Q: The target is cartilage-associated protein from Culicinae: MSILYIIISVSLIQQSAFANAEDHDVDQASSSSSFIDFYEKGVQSYLTNEFEDCVYYLEQAVDRYRNYYETTANCRIECDYATRDVKNRGDFIHPVNIENLRFYELILKRTLCLTNCRKRNFKSLPFEEDFEGYYMDLFKNRRAYAYLHSCYTKTDQITEAASAALTYMVKHPGDTVMQKNFENSIETPGVNKTEIVDMEEKKFVELFVAGILALNDKNWENAVSFMESSVMQYIFDENQCRAYCEGEFDHGFLPDFISAIGSKWCHCLIV

The starting nanobody is: QVQLVESGGGLVQPGRSLRLSCAASGYTLSKGFVAWYRQAPGKQRELVASIPRRDTTEYADSVKGRFTISRDNGKNTVYLQMNSLKPEDTAVYYCNVRLRNYWGQGTQVTVSS

Predicted complex (target, then binder):
């Protein structure tokens, strides 16, 4: 009645659960898939010369990455605010039992808040932390745009290919192969050069340029409005970058100290 | 050059319907990954509905079954059909081309009894 029966039973349960999960991947995966799943499908489509699928999956991956990044940063900001009253009790935190209890209260409340916030916003994300860090670096360094450039080129979307190349080059200014690819794309007849953009350009840069243009046109009211909006958006983007950099380094005590260390390792280059 | 113009907002009673339109000029919406966002006063902008290139639509949980996003490529227009409106749906609604960061000016929707 032994250990062998238990092993067989667990194996059959695992196989059944795994098969059921796979049955949902095709149609419901597009509504619950992570940016990681879409990225891998996009790369696979590129490798099998299915370039229309490559474009679709990689566009979804980029969009889901932006949502994941922004939502994670917003959760951290929300939860820091929601636990600020524990921080603001005014007592000196010391390695004595009572001060340690307040510190653990802060960490527990913040951790619960973060867990609930992620649960509300994300239905099915991988729990494989090593893979998450690897993929976050891929997207932070705009590596998906190298594949997108190729797939746009192969599907005769040359304006989009030029934009993807430009977007990649902002993070890789020394990549001479992509520089040549960009030049070839913009030299193709019929390309609308005015539609070629950095697809990851921050909103505060766009607003700043609009403010300068309004200033040059002597439209003072719009110039002030655009410049004020640009500054506010810059502050928002900086706060998000800081909030994201603090994430997985929170060891449950001295979170402000971990934030300072994290900002040293995670340099926020907004421009 | 690229312009997105939202229309169809207004003041309605709870339980009624509205249809928002997003018309584009200078950009072909059939190639677009288009979304509707909304922002209530004092809240962050939130995604309401999206329609990617393959028309595999997605919706926020709060609007599933009530809202429908669609596009008419002949008119270069994306629609948001909003049924069974609730006071919680009161917001400015924005049209967005997700990957190119093109935004409309927004249209106000107010649901009040």
């Amino acid at each position: 009645m032994s250990i062998l029966y238990i092993i067989i039973s667990v194996s059959l349960i695992q196989q059944s659960a795994f098969a059921n999960a796979e049955d949902h991947d095709v149609d419901q995966a597009s509504s619950s898939s992570s940016f990681i799943d879409f990225y891998e499908k996009g790369v696979q489509s590129y490798l099998t010369n299915e370039f229309e699928d490559c474009v679709y999956y990689l566009e979804q991956a980029v969009d889901r990455y932006r949502n994941y990044y922004e939502t994670t940063a917003n959760c951290r900001i929300e939860c820091d605010y929601a636990t600020r009253d524990v921080k603001n009790r005014g007592d000196f935190i010391h390695p004595v039992n009572i001060e340690n209890l307040r510190f653990y209260e802060l960490i527990l409340k913040r951790t619960l808040c973060l867990t609930n916030c992620r649960k509300r916003n994300f239905k099915s994300l991988p729990f494989e932390e090593d893979f998450e860090g690897y993929y976050m670096d891929l997207f932070k360094n705009r590596r998906a745009y190298a594949y997108l450039h190729s797939c746009y080129t192969k599907t005769d979307q040359i304006t989009e290919a030029a934009s993807a190349a430009l977007t990649y080059m902002v993070k890789h200014p020394g990549d001479t192969v992509m520089q040549k690819n960009f030049e070839n794309s913009i030299e193709t007849p019929g390309v609308n050069k005015t539609e070629i953009v950095d697809m990851e350009e921050k909103k505060f840069v766009e607003l700043f340029v609009a403010g300068i243009l309004a200033l040059n046109d002597k439209n003072w009211e719009n110039a002030v409005s655009f410049m004020e909006s640009s500054v506010m958006q810059y502050i928002f983007d900086e706060n998000q970058c800081r909030a994201y950099c603090e994430g997985e380094f929170d060891h449950g005590f001295l979170p402000d100290f971990i934030s300072a260390i994290g900002s040293k390792w995670c340099h926020c280059l907004i421009v | 050059q690229v312009q997105l113009v939202e229309s169809g907002g207004g003041l309605v009673q709870p339980g009624r319907s509205l249809r928002l339109s997003c018309a584009a000029s200078g950009y072909t919406l059939s190639k677009g990954f288009v979304a509707w966002y909304r922002q209530a006063p004092g809240k962050q902008r939130e995604l309401v509905a999206s329609i990617p290139r393959r028309d595999t639509t997605e919706y926020a949980d709060s609007v599933k079954g009530r809202f429908t996003i669609s596009r008419d490529n002949g008119k270069n227009t994306v629609y948001l059909q909003m049924n069974s409106l609730k006071p919680e749906d009161t917001a400015v609604y924005y049209c967005n081309v997700r990957l190119r960061n093109y935004w409309g000016q927004g249209t106000q929707v107010t649901v009040s009894s």

A: Every structure and outcome here is a computed prediction, with no laboratory measurement behind it.

Q: The first trial is L99R. The binder's Leu99, in CDR3, rests against the target's Glu59 and Val62. Is predicted affinity enhanced over the starting design?

A: No, it is greatly diminished, so the start remains the baseline. No reliable binding arrangement emerges, leaving no new contacts to interpret. Even beside an acidic residue, this spot may need a compact hydrophobic side chain more than a positive charge.

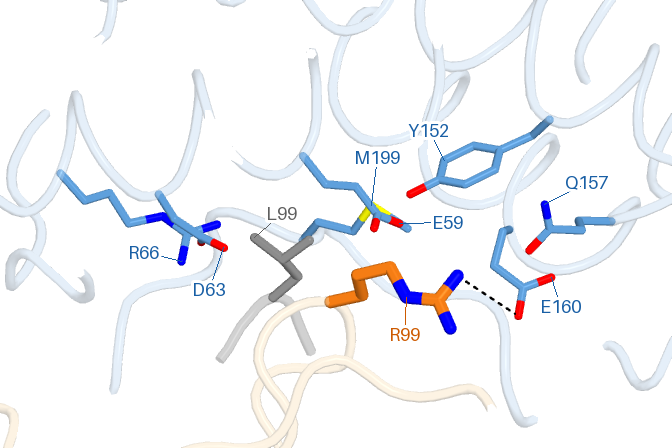
L99R near target Glu59, Asp63 and Arg66, with the old side chain gray, the new one orange and target residues blue. The close-ups each come from a single predicted structure, whose polar contacts are dashed; only those that persist from model to model count as bonds in the text.

Q: Next is R98H. In CDR3, Arg98 lies against the target's Asp63, forms a salt bridge with it, and makes a backbone hydrogen bond to target Arg66. Is modelled binding stronger or weaker?

A: Much weaker, and the binder cannot be placed with confidence. Histidine is shorter and mostly uncharged at neutral pH, so it probably cannot replace the salt bridge.

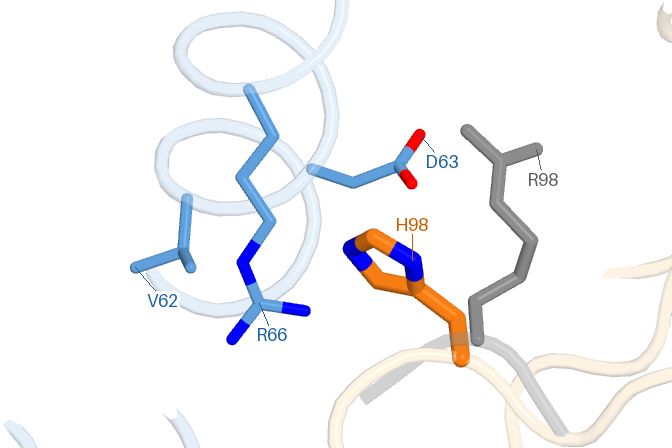
R98H laid onto the earlier pose, with target Val62, Asp63 and Arg66.

Q: L99K returns to the binder's leucine beside target Glu59 and Val62. Should I worry about binding?

A: Yes, it is predicted to worsen sharply, again without a dependable pose. Lysine fares like arginine, which suggests that a long, charged side chain is a poor substitute for leucine's branched hydrocarbon here.

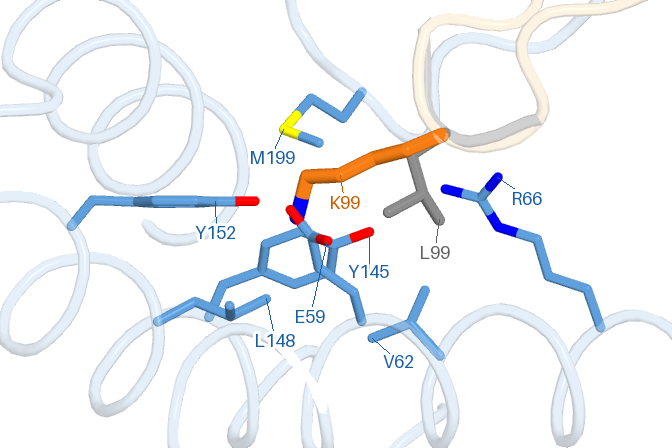
L99K laid onto the earlier pose, near target Glu59, Val62 and Tyr152.

Q: This trial combines R53T and R54Y in CDR2 with R100I in CDR3. Arg53 touches target Val55, pairs with Glu59 and hydrogen-bonds to Gln157. Arg54 touches target Tyr56 and pairs with Asp53, while Arg100 touches target Met199 and hydrogen-bonds to the Glu195 backbone. Does computed affinity rise above the baseline?

A: No, it falls far below, and the pose is uncertain. Removing these positive charges from a binder facing an acidic surface is a plausible cause, but no single change can be blamed.

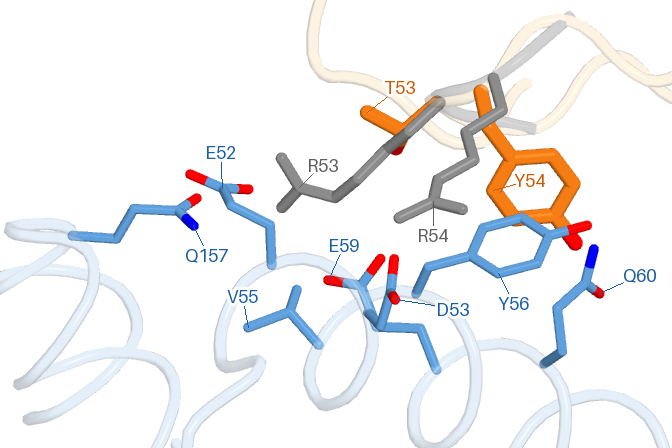
R53T and R54Y laid onto the earlier pose, near target Asp53, Tyr56 and Glu59.

Q: N101R replaces a CDR3 asparagine that only grazes the target's Lys203 and Glu206. Which word fits the predicted binding, stronger or weaker?

A: Weaker, by a wide margin, with no trustworthy pose. The faint original contacts do not explain so large a loss.

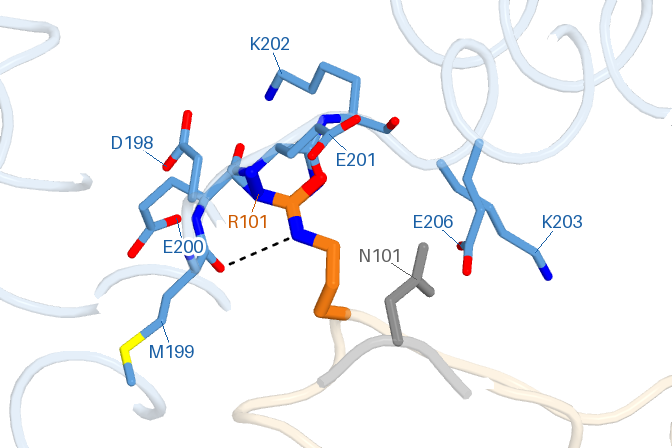
N101R near target Glu200, Lys203 and Glu206.

Q: Now take R53S, R98H and L99A together. The binder's Arg53 meets target Val55, Glu59 and Gln157, its Arg98 meets target Asp63 and Arg66, and its Leu99 meets target Glu59 and Val62. Is binding at risk?

A: Yes, it is predicted to be far worse, and no convincing complex forms. R98H was already very damaging alone, so the effects of the other changes cannot be read from this. The baseline is still the starting design.

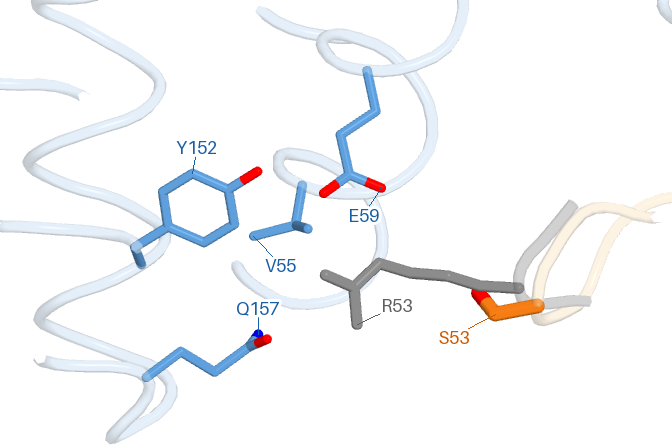
R53S laid onto the earlier pose, near target Val55, Glu59 and Gln157.

Q: Next come K31R and G32K in CDR1, with R53I in CDR2. Lys31 and Gly32 have no lasting contact with the target, while Arg53 engages target Val55, Glu59 and Gln157. Is expected affinity enhanced?

A: Yes, and all three changes enter the baseline. Arg31 forms a salt bridge with target Glu52 and hydrogen-bonds to the Thr155 backbone. Lys32 lies against target Glu160 and pairs with its charge, and Ile53 nestles against target Glu52, Val55 and Tyr56.

The binder also shifts. Its Tyr27 gains a hydrogen bond to target Glu160 and contact with Glu195, and its Phe33 reaches target Glu59. Meanwhile, Arg54 loses its packing against target Asp53, and Leu99 leaves target Val62. Drawing CDR1 onto acidic residues may explain the gain, though the credit belongs to the changes as a group.

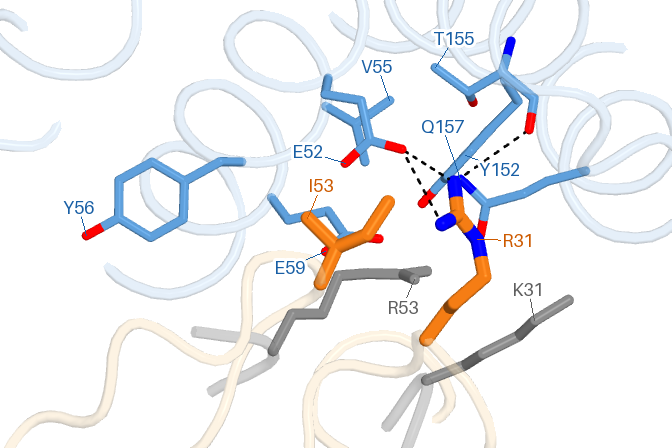
R53I and K31R near target Glu52, Val55, Tyr56 and Thr155.

Q: T56I alters a CDR2 threonine that just brushes the target's Tyr56. Does modelled binding come out stronger or weaker?

A: Stronger, so this change is carried forward. The binder's Ile56 now sits firmly against that tyrosine. A larger, nonpolar side chain probably covers the aromatic ring better than threonine can.

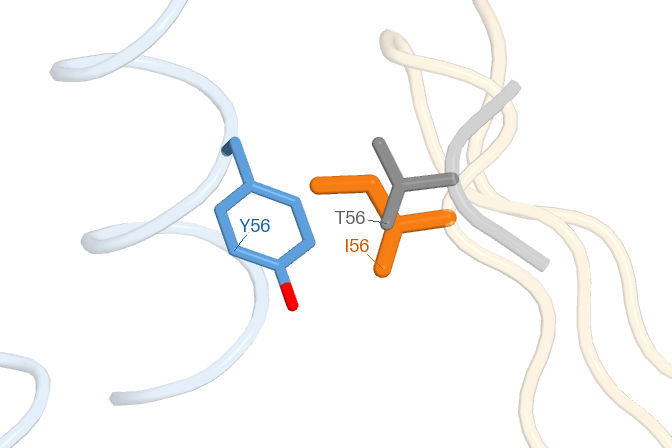
T56I beside target Tyr56.

Q: What about R100P? In the baseline, this CDR3 arginine pairs with target Glu160, hydrogen-bonds to Ser163 and the Glu195 backbone, and touches Val197 and Met199. Should I be concerned?

A: Yes, predicted binding is far worse, so Arg100 stays. Proline still touches target Val197 and Met199 but makes none of the polar links. The pose moves, giving hydrogen bonds from binder Thr28 to target Glu195 and from binder Arg31 to target Gln157. However, Tyr27 loses its bond to target Glu160, and Phe33 leaves target Glu59 and Asp63. Packing alone seems insufficient here, and proline may also constrain the loop.

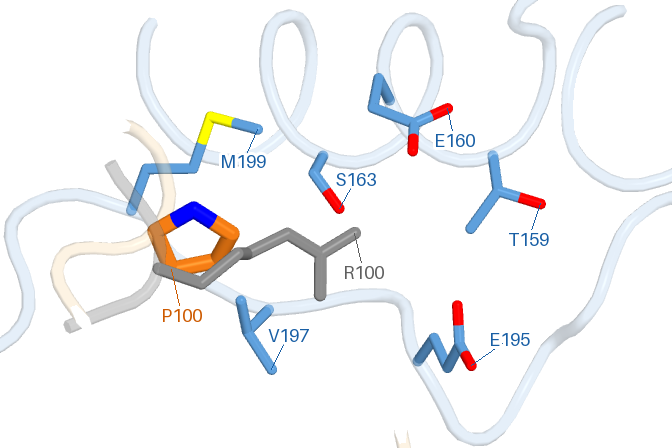
R100P near target Glu160, Ser163, Glu195, Val197 and Met199.

Q: R98S replaces the CDR3 arginine that pairs with target Asp63 and makes a backbone hydrogen bond to Arg66. Does predicted affinity improve on the baseline?

A: No, it drops steeply, with no reliable placement of the binder. As with histidine, the likely problem is a lack of the reach and charge needed for target Asp63.

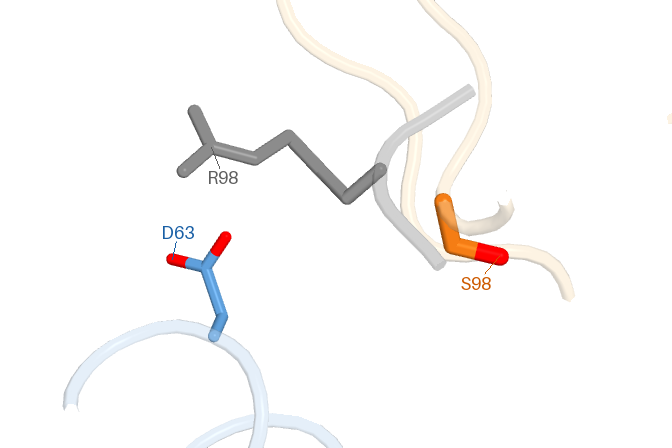
R98S laid onto the earlier pose, with target Asp63.

Q: In CDR1, K32S replaces the lysine resting against target Glu160. Stronger or weaker, by the prediction?

A: Far weaker, so Lys32 stays. Ser32 finds no stable partner, and the binder's Arg100 loses contact with target Met199. Lysine's length and charge probably suit this acidic patch, even though the current baseline shows it only packing there, without a salt bridge.

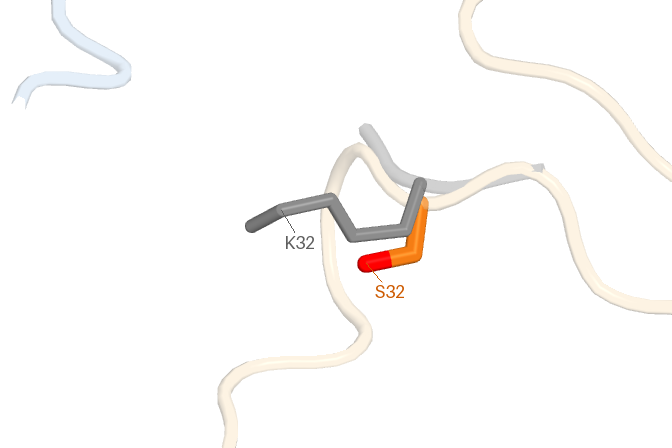
K32S with the old binder laid onto the new pose and no target residue close enough to be drawn.

Q: Y27F alters the CDR1 tyrosine that hydrogen-bonds to target Glu160 and leans on Glu195. Is there reason to worry about binding?

A: Yes, it is predicted to worsen, and the baseline keeps Tyr27. Phenylalanine still touches target Glu195 but lacks the hydroxyl for Glu160, which is the likely cost. The binder's Arg100 also slips away from target Val197 and Met199.

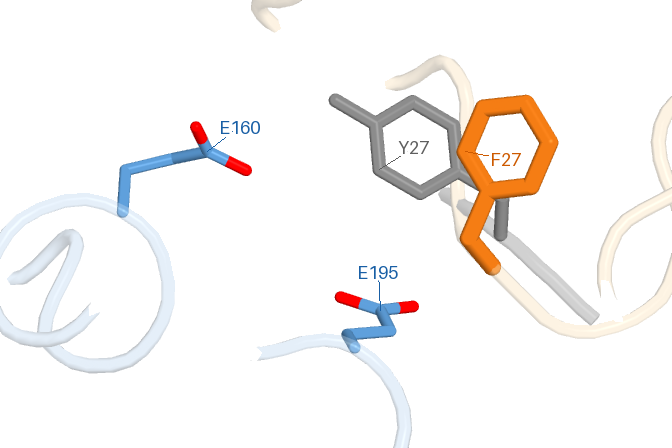
Y27F with target Glu160 and Glu195.

Q: P52A replaces a CDR2 proline lying against target Tyr56. Is computed affinity enhanced?

A: Yes, and the change joins the baseline. Ala52 keeps the tyrosine contact. The binder's Ile53 regains contact with target Glu52, while its Arg100 loses packing against target Val197 and Met199. Alanine may let CDR2 settle more comfortably, though the contacts alone do not clearly explain the gain.

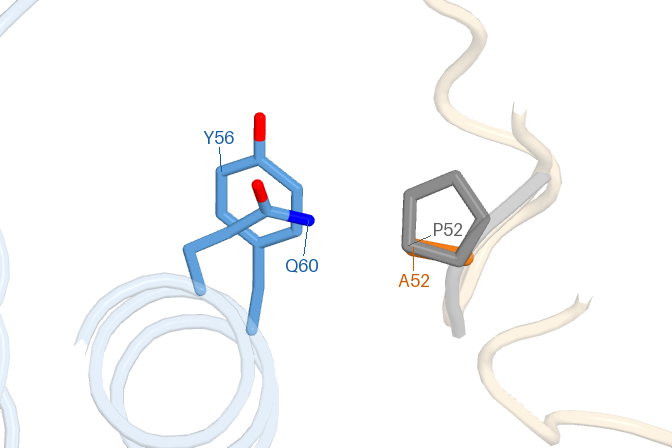
P52A with target Tyr56 and Gln60.

Q: Consider G26K and K31's return through R31K, both in CDR1, along with R54Y in CDR2. Gly26 skims target Glu195. Arg31 pairs with target Glu52, hydrogen-bonds to the Thr155 backbone and touches Gln157. Arg54 touches target Glu52 and pairs with Asp53. Is predicted binding stronger or weaker?

A: Much weaker, so none is kept. Lys26 adds a backbone hydrogen bond to target Asn192. Lys31 retains target Glu52 and Gln157 but loses Thr155. Tyr54 touches target Glu52 and Asp53, with a hydrogen bond replacing the salt bridge. The lost polar links may outweigh the new ones, but their individual effects cannot be separated.

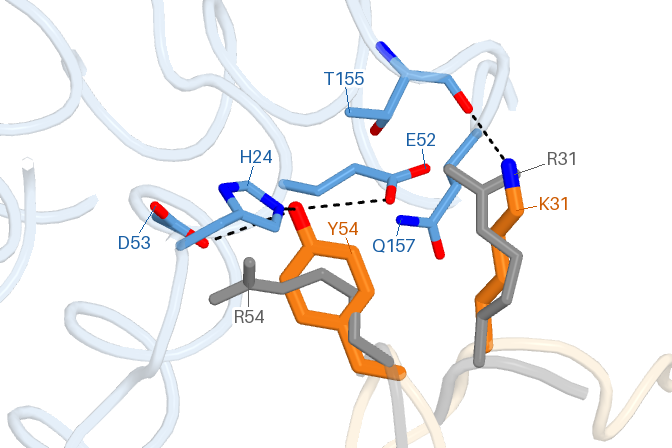
R31K and R54Y near target Glu52, Asp53, Thr155 and Gln157.

Q: Which design is best overall?

A: The one carrying K31R, G32K, P52A, R53I and T56I. It has a confidently modelled interface and is predicted to bind far better than the start.

Its sequence is: QVQLVESGGGLVQPGRSLRLSCAASGYTLSRKFVAWYRQAPGKQRELVASIAIRDITEYADSVKGRFTISRDNGKNTVYLQMNSLKPEDTAVYYCNVRLRNYWGQGTQVTVSS

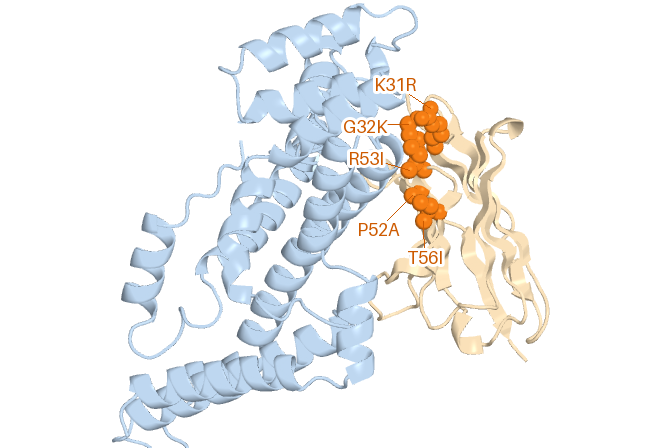
The whole final complex, with the target pale blue, the binder pale orange and side chains that differ from the start as orange spheres.

Q: What does this target want from a binder?

A: The predictions favor long, positive side chains facing its acidic residues: binder Arg31 at target Glu52, Arg54 at Asp53, Arg98 at Asp63, and Lys32 and Arg100 at Glu160, where the binder's Tyr27 also contributes its hydroxyl. Single changes support Tyr27, Lys32, Arg98 and Arg100, whereas the evidence for Arg31 and Arg54 comes from combinations. The binder's Glu58 and Asp61 pair with target Arg64 and Lys123, respectively, but are untested.

They also favor nonpolar packing, with binder Ala52, Ile53 and Ile56 around target Tyr56, and binder Phe33 and Leu99 along the helix bearing target Glu59. On the binder, they argue against a positive charge at position 99, arginine at 101, phenylalanine at 27, and shorter, uncharged replacements at 32, 98 and 100.